# Designing a minibinder against the archaeal protein JJ59_02385

An isoleucine on a β-strand, offering both a hydrophobic side chain and free backbone hydrogen-bonding groups, marked the binding site on the UPF0215 protein JJ59_02385. Structures and outcomes were all computed, with binding inferred from modelled complexes rather than measured.

Target sequence: MKEGVRLLAVASGPIYERKKRTTLLVGIIGRMGTIEGVISDRIIVDGNDATSKIIKMARKSRFGDQIKLIAINGIALAGLNVVDVKSVERRTGIPVIVLTRKKPDFKALEKALMNSGEDRDSINGKIAVVKALNAERPFKRAHGFHVQSDGKIDQDKIVATAFELLRLAHMIANGVSTGISKGRI

Starting 69-residue binder: MEEEIKKRAESIAENLVKKYGKEEKVVVKADAGVIKKLAKSPLLPKFSKSFVEGVRELIEDEIEKKLAQ

This is the structural model for those sequences.
Amino acid sequence: MKEGVRLLAVASGPIYERKKRTTLLVGIIGRMGTIEGVISDRIIVDGNDATSKIIKMARKSRFGDQIKLIAINGIALAGLNVVDVKSVERRTGIPVIVLTRKKPDFKALEKALMNSGEDRDSINGKIAVVKALNAERPFKRAHGFHVQSDGKIDQDKIVATAFELLRLAHMIANGVSTGISKGRI
Amino acid sequence: MEEEIKKRAESIAENLVKKYGKEEKVVVKADAGVIKKLAKSPLLPKFSKSFVEGVRELIEDEIEKKLAQ
């Protein structure tokens, strides 16, 4: 690898109240030792657009053809906006890893989806995506993280770098999205 | 290089407050706080100039959107 693996790490902003319909989606582009860029979009809280927005970020980045890994902090962004990992991989040609610090609780995710008030076909589609991915790619522990990957690009140094970039993306997404309480909401 | 990046981040924070400080004080402080956190981050040695400028652009775009509402 010439200068190491270049990653796109994607995190979403806060979902303080369901009254807000969108939140920031922040992508950090970097590699071990160098944090190279930031890109943003908006994503629908509990929506269905996380997959397409991540694909768009990967394609429109000025480093697009050089990104070798996409990292996300959990299978769902912005609450219940489930990422179809296999679709992202197929449409971009870039492997996706899912990283969480806490053990994923898929029963809780399924329950939250059932109680979301979303259209039943949407709920069923999201559950199907999560179940299919988990059957193919069980989570593994690595360096105090839970990692879900295709098993080919999840070396400890890459995972540590990915989590570092994810935390930075999360800090930016949350810090920029907050601030105004327009007197109280 | 590290010191140059830090000074640039601090300058961005000061300029944000100067440019927008009379509009929505809470919004501007939160957004300037993000850039100040970058200046104090243990990741600072890894930041490129293009990353820091990209964060500035993101922050200014979000402030402008909030002000246009």

That isoleucine, target I35, formed backbone hydrogen bonds with K46 and S48 in the binder loop connecting helices 2 and 3. Helix 2 rested against the target helix carrying M171 and V176, while helix 3 touched both that helix and the strands. Each design below was compared with the parent sequence, meaning the best found up to then. Residues belong to the binder unless assigned to the target.

## The connecting loop and its flanking helices

The first design combined L43F and K46Y, which diminished predicted binding. F43 retained the leucine's contacts with target I35 and E164, and Y46 kept the backbone hydrogen bond. Tyrosine, however, could not replace the lysine's salt bridge to target E164, a plausible source of the loss.

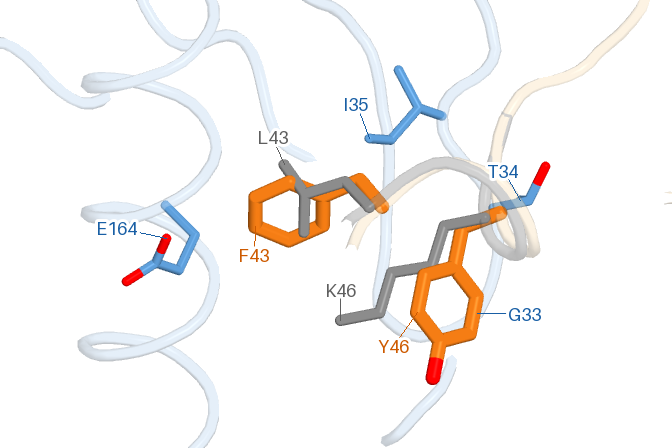
K46Y and L43F beside target G33, T34, I35 and E164, with old side chains gray, new ones orange and target residues blue. Each close-up shows one of several predicted models, with close polar atoms joined by dashes; the text goes by what most predictions agree on, which may be fewer bonds.

The E24Q, S48A and L58Y design was predicted to bind far less strongly than the parent sequence. It could not be placed reliably on the target, leaving the cause uncertain. Alanine removed the hydroxyl of S48, which had hydrogen-bonded to the backbone of target I35 and E36, and tyrosine may have fitted poorly where L58 met target S40 and V176.

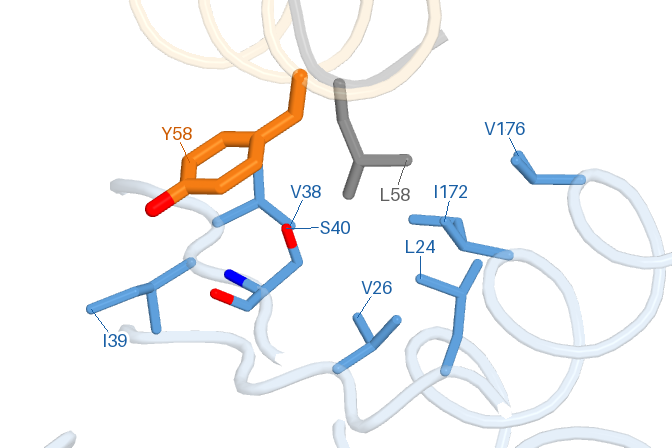
L58Y, laid onto the parent's pose, near target V38, S40 and V176.

Together, F47W, F51W and E62W greatly weakened modelled binding, and no dependable complex emerged. F51 had nestled among target I35, G37, V38, L168 and I172, with F47 also touching target I35. Larger rings may have disturbed this fit, but the removal of E62, salt-bridged to target R42, could also have contributed.

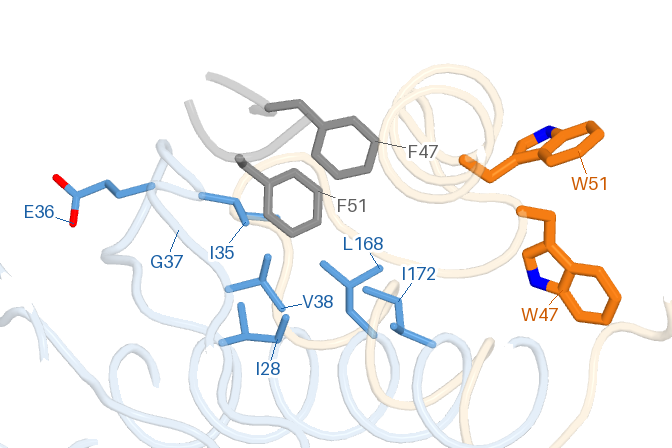
F51W and F47W, superimposed on the parent's pose, with target I35, V38, L168 and I172.

Relative to the parent sequence, E24D with F47M and L58A was expected to bind much worse. Its position on the target was unresolved. E24 had only grazed target K182, so the likelier costs were the missing ring against target I35 and the shortened side chain facing target V176.

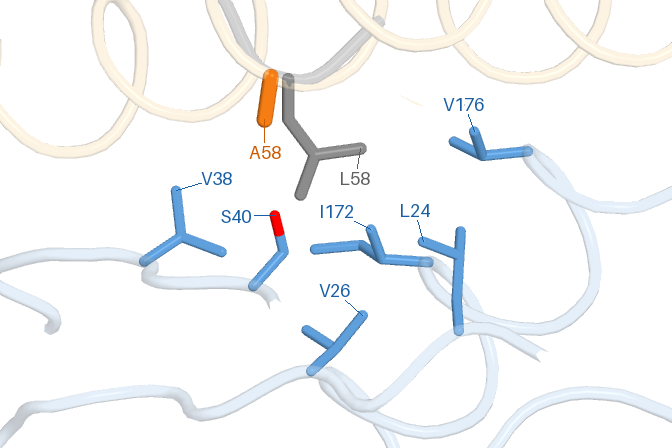
L58A, overlaid on the parent's pose, opposite target S40 and V176.

For E24A, L38F and L43I, the prediction was sharply reduced binding, again without a trustworthy arrangement. L38 had touched target M171, and L43 had touched target I35 and E164. Both replacements remained hydrophobic, so shape may have mattered, although no single substitution could be blamed.

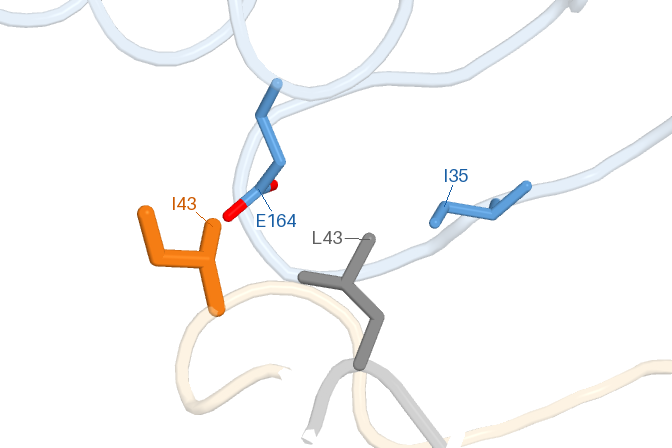
L43I, placed in the parent's pose, beside target I35 and E164.

## The salt bridges and backbone contacts

Computed binding after G54A and E62T was far worse than that of the parent sequence, and the model settled on no clear complex. Threonine lacked the charge and reach that had let E62 pair with target R42. Alanine also added a methyl group where G54 had brushed target V38, possibly crowding it.

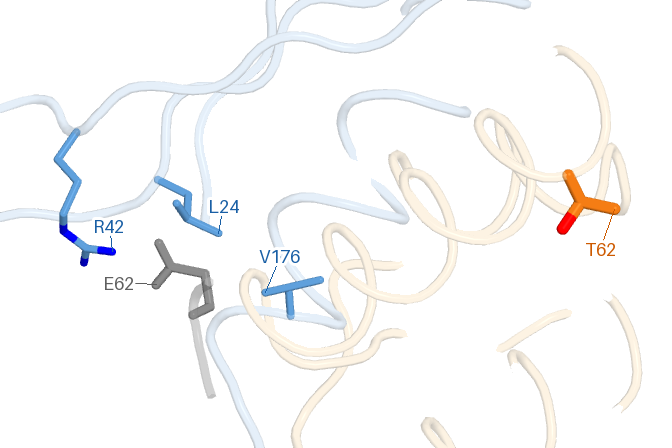
E62T, laid onto the parent's pose, with target L24, R42 and V176.

The next design carried S11G, L43K and K46L, and its predicted binding was diminished. Position 11 made no lasting target contact with either residue. L46 kept the backbone hydrogen bond but surrendered the salt bridge to target E164, which K43 took over. K43, however, lost the packing against target I35 and lay near the like charge of target R167, which may explain why moving the lysine did not compensate.

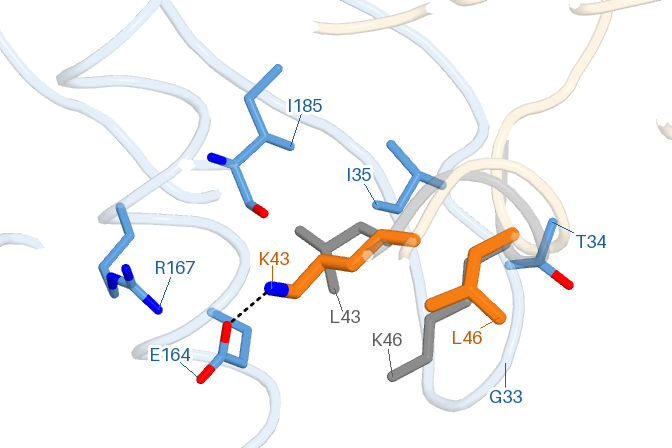
K46L and L43K with target I35, E164 and R167.

With D31K, L43K and S48R, the binder was predicted to bind much less strongly and had no well-defined placement. D31 had scarcely met target G175 and V176. L43K again removed a hydrophobic partner of target I35, while arginine was perhaps too long to reproduce the serine's close hydrogen bonding to the target strand.

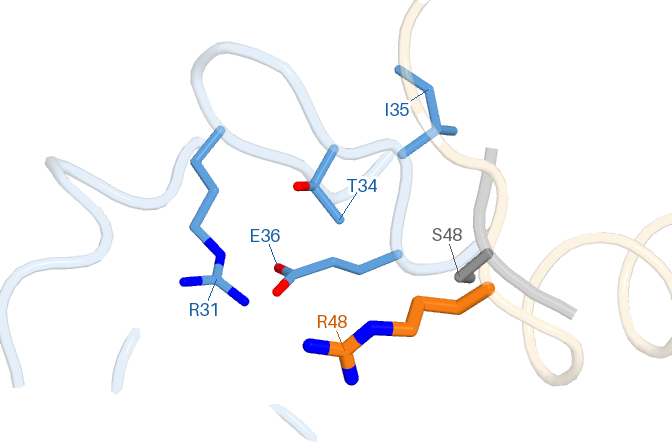
S48R near target R31, T34, I35 and E36.

## The groove between strand and helix

V26N and F51V severely weakened predicted binding. N26 lost the valine's faint contact with target I180. V51 still touched target I35 and V38 but no longer reached target L168 and I172, suggesting that a small side chain could not span the groove from strand to helix.

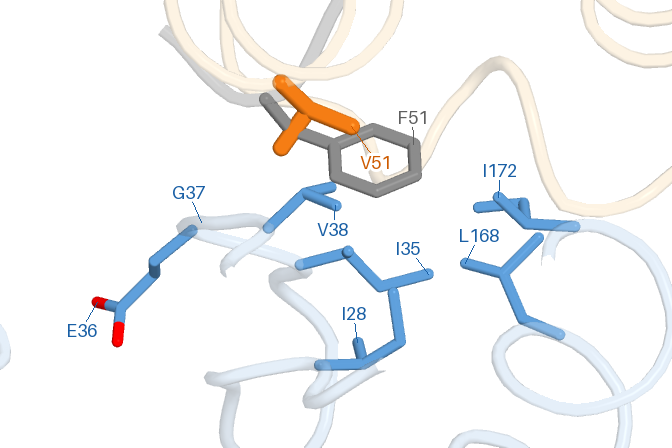
F51V among target I35, G37, V38, L168 and I172.

Compared with the parent sequence, F51E with G54A was expected to bind far worse, and no credible complex was obtained. Glutamate put a charge where the phenyl ring had met hydrophobic target side chains, which is usually costly because the charge must shed water. G54A, beside target V38, may have added to the effect.

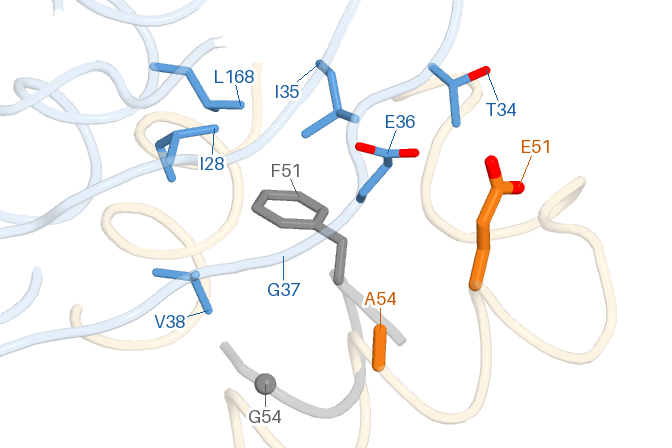
F51E and G54A, superimposed on the parent's pose, with target I35, V38 and L168.

## The target helix and the strands beside it

For D31L and K37R, the prediction was greatly enhanced binding. Whereas D31 had hardly touched the target, L31 packed against target V176, G179 and I180, a nonpolar patch better suited to leucine than to a carboxylate. R37 simply kept the lysine's contact with target M171. Nearby, I59 gained contact with target V176 as V34 lost it. The contacts pointed to D31L, though it was never tested alone, and this design became the parent sequence.

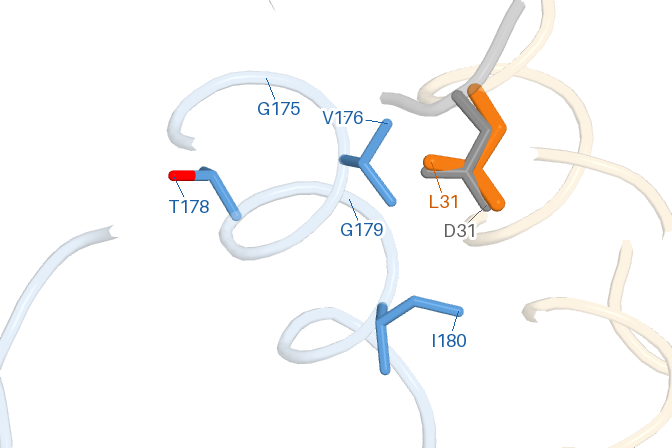
D31L against target V176, G179 and I180.

Modelled binding after L58V and K66L was much worse than that of the new parent. V58 still touched target S40 but fell short of target V176, while L66 retained the lysine's contact with target I180 and added target R184. L31 also lost target G179, and S50 lost a hydrogen bond to target R62. The shorter residue at position 58 may therefore have unsettled the wider interface.

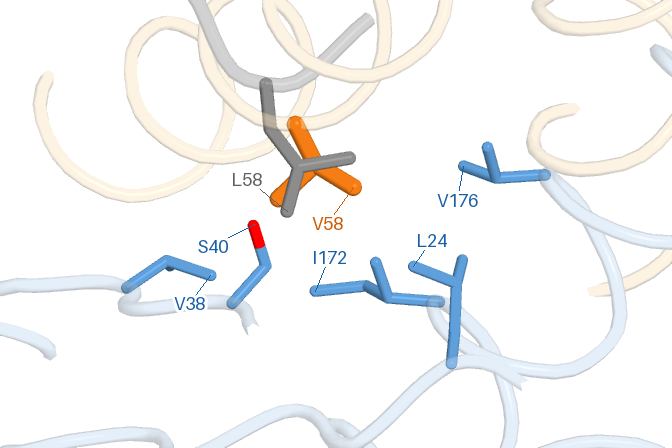
L58V with target V38, S40 and V176.

The following design introduced R8M and A30K, which left predicted binding essentially unaffected. Neither residue at position 8 engaged the target consistently. K30 kept the alanine's contact with target K182 and added target G179, and V27 gained target G183. These gains may have been offset as L38 left target M171 and K66 approached the like charge of target R184. The parent sequence was retained.

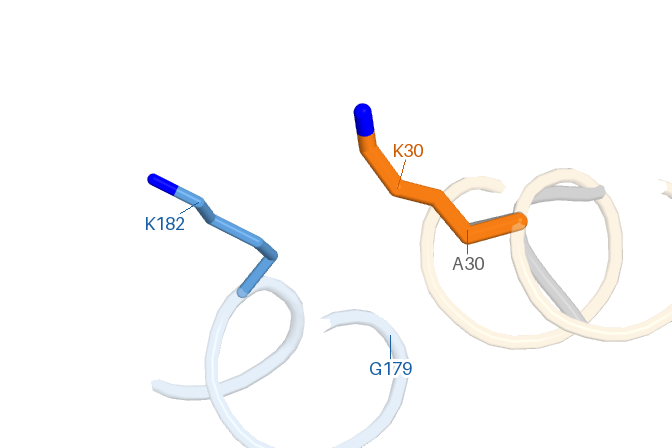
A30K beside target G179 and K182.

The R37Y, F51L and L58M design was predicted to bind far less strongly than the parent sequence and yielded no reliable structure. R37 had lain against target M171, F51 in the groove, and L58 against target S40 and V176. Leucine may have filled the groove less completely than a ring, but the substitutions could not be separated.

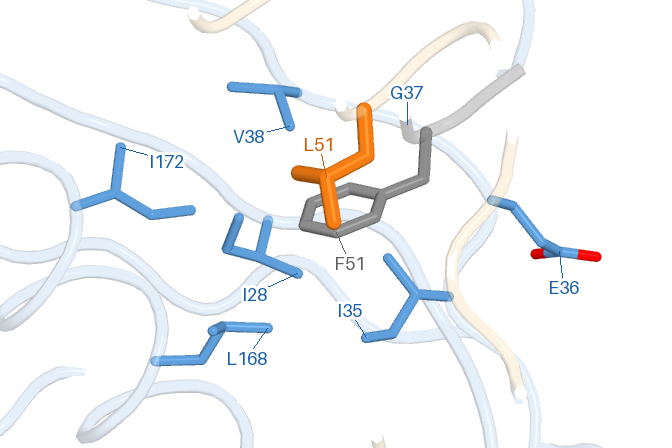
F51L among target I35, V38, L168 and I172.

L43A, F51M and E62D together markedly weakened computed binding, leaving the binder's placement uncertain. L43 and F51 had both packed against target I35 and L168, so the smaller alanine and flexible methionine probably thinned one shared hydrophobic cluster. Aspartate kept the charge of E62 but may have been too short for target R42.

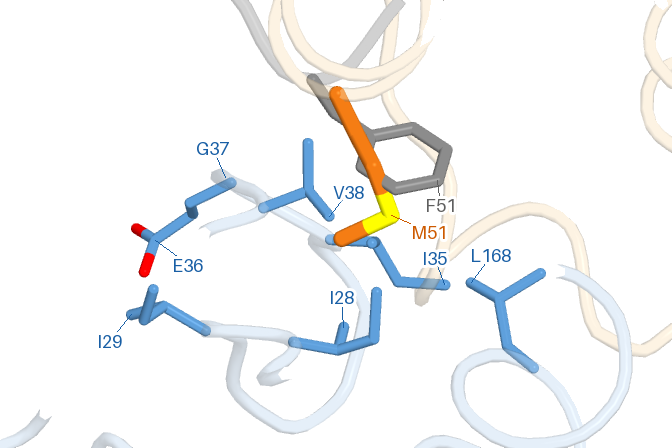
F51M, overlaid on the parent's pose, with target I35, V38 and L168.

Relative to the parent sequence, R8M with V27D and A30K was expected to bind better. V27 had packed against target I180 and K182, whereas D27 touched target G179 and formed a backbone-to-backbone hydrogen bond with it. K30 rested against target T178 and G179, and V26 took up target I180, although L38 lost target M171 and L43 lost target L168. Because R8M and A30K had been neutral as a pair, V27D made the difference in this background, perhaps by repositioning its loop. All three were kept.

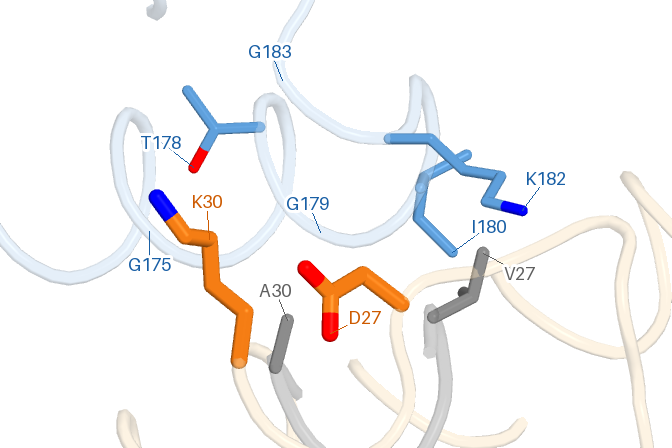
V27D and A30K with target T178, G179, I180 and K182.

## The complete interface

This last design was the best overall. It carried R8M, V27D, A30K, D31L and K37R, had a confidently modelled interface, and was predicted to bind far better than the starting binder.

Final sequence: MEEEIKKMAESIAENLVKKYGKEEKVDVKKLAGVIKRLAKSPLLPKFSKSFVEGVRELIEDEIEKKLAQ

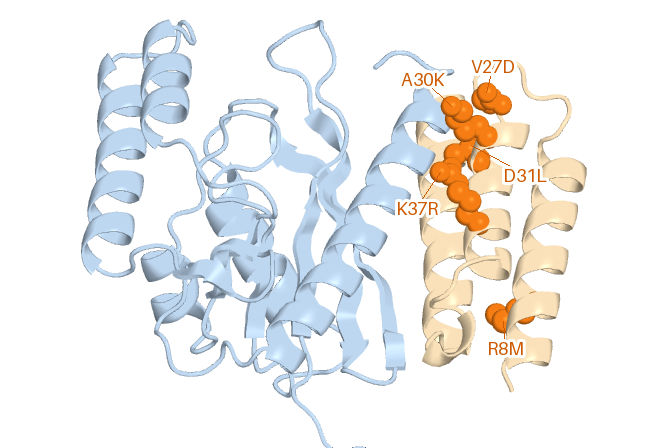
The final complex, with the target pale blue, the binder pale orange and side chains that differ from the start shown as orange spheres.

The predictions favored a binder that gripped both the target's strands and its helix. At the center, they favored phenylalanine at position 51, spanning target I35, V38, L168 and I172, supported by L43 and F47. Beside it, K46 and S48 hydrogen-bonded to the target backbone, while long charged side chains, K46 and E62, paired with target E164 and R42. Around target V176 and I180, the favored surface was hydrophobic, with leucine at positions 31 and 58. Aspartate at position 27, alongside K30, accompanied an additional backbone hydrogen bond to target G179.

The predictions disfavored designs that shrank, enlarged or charged F51, or replaced L43, K46, S48, L58 or E62, even with similar residues. Because those substitutions always came in combination, the cost of each remained an inference. The predicted gains came from designs that left these positions intact and reworked the contacts near the end of the target helix.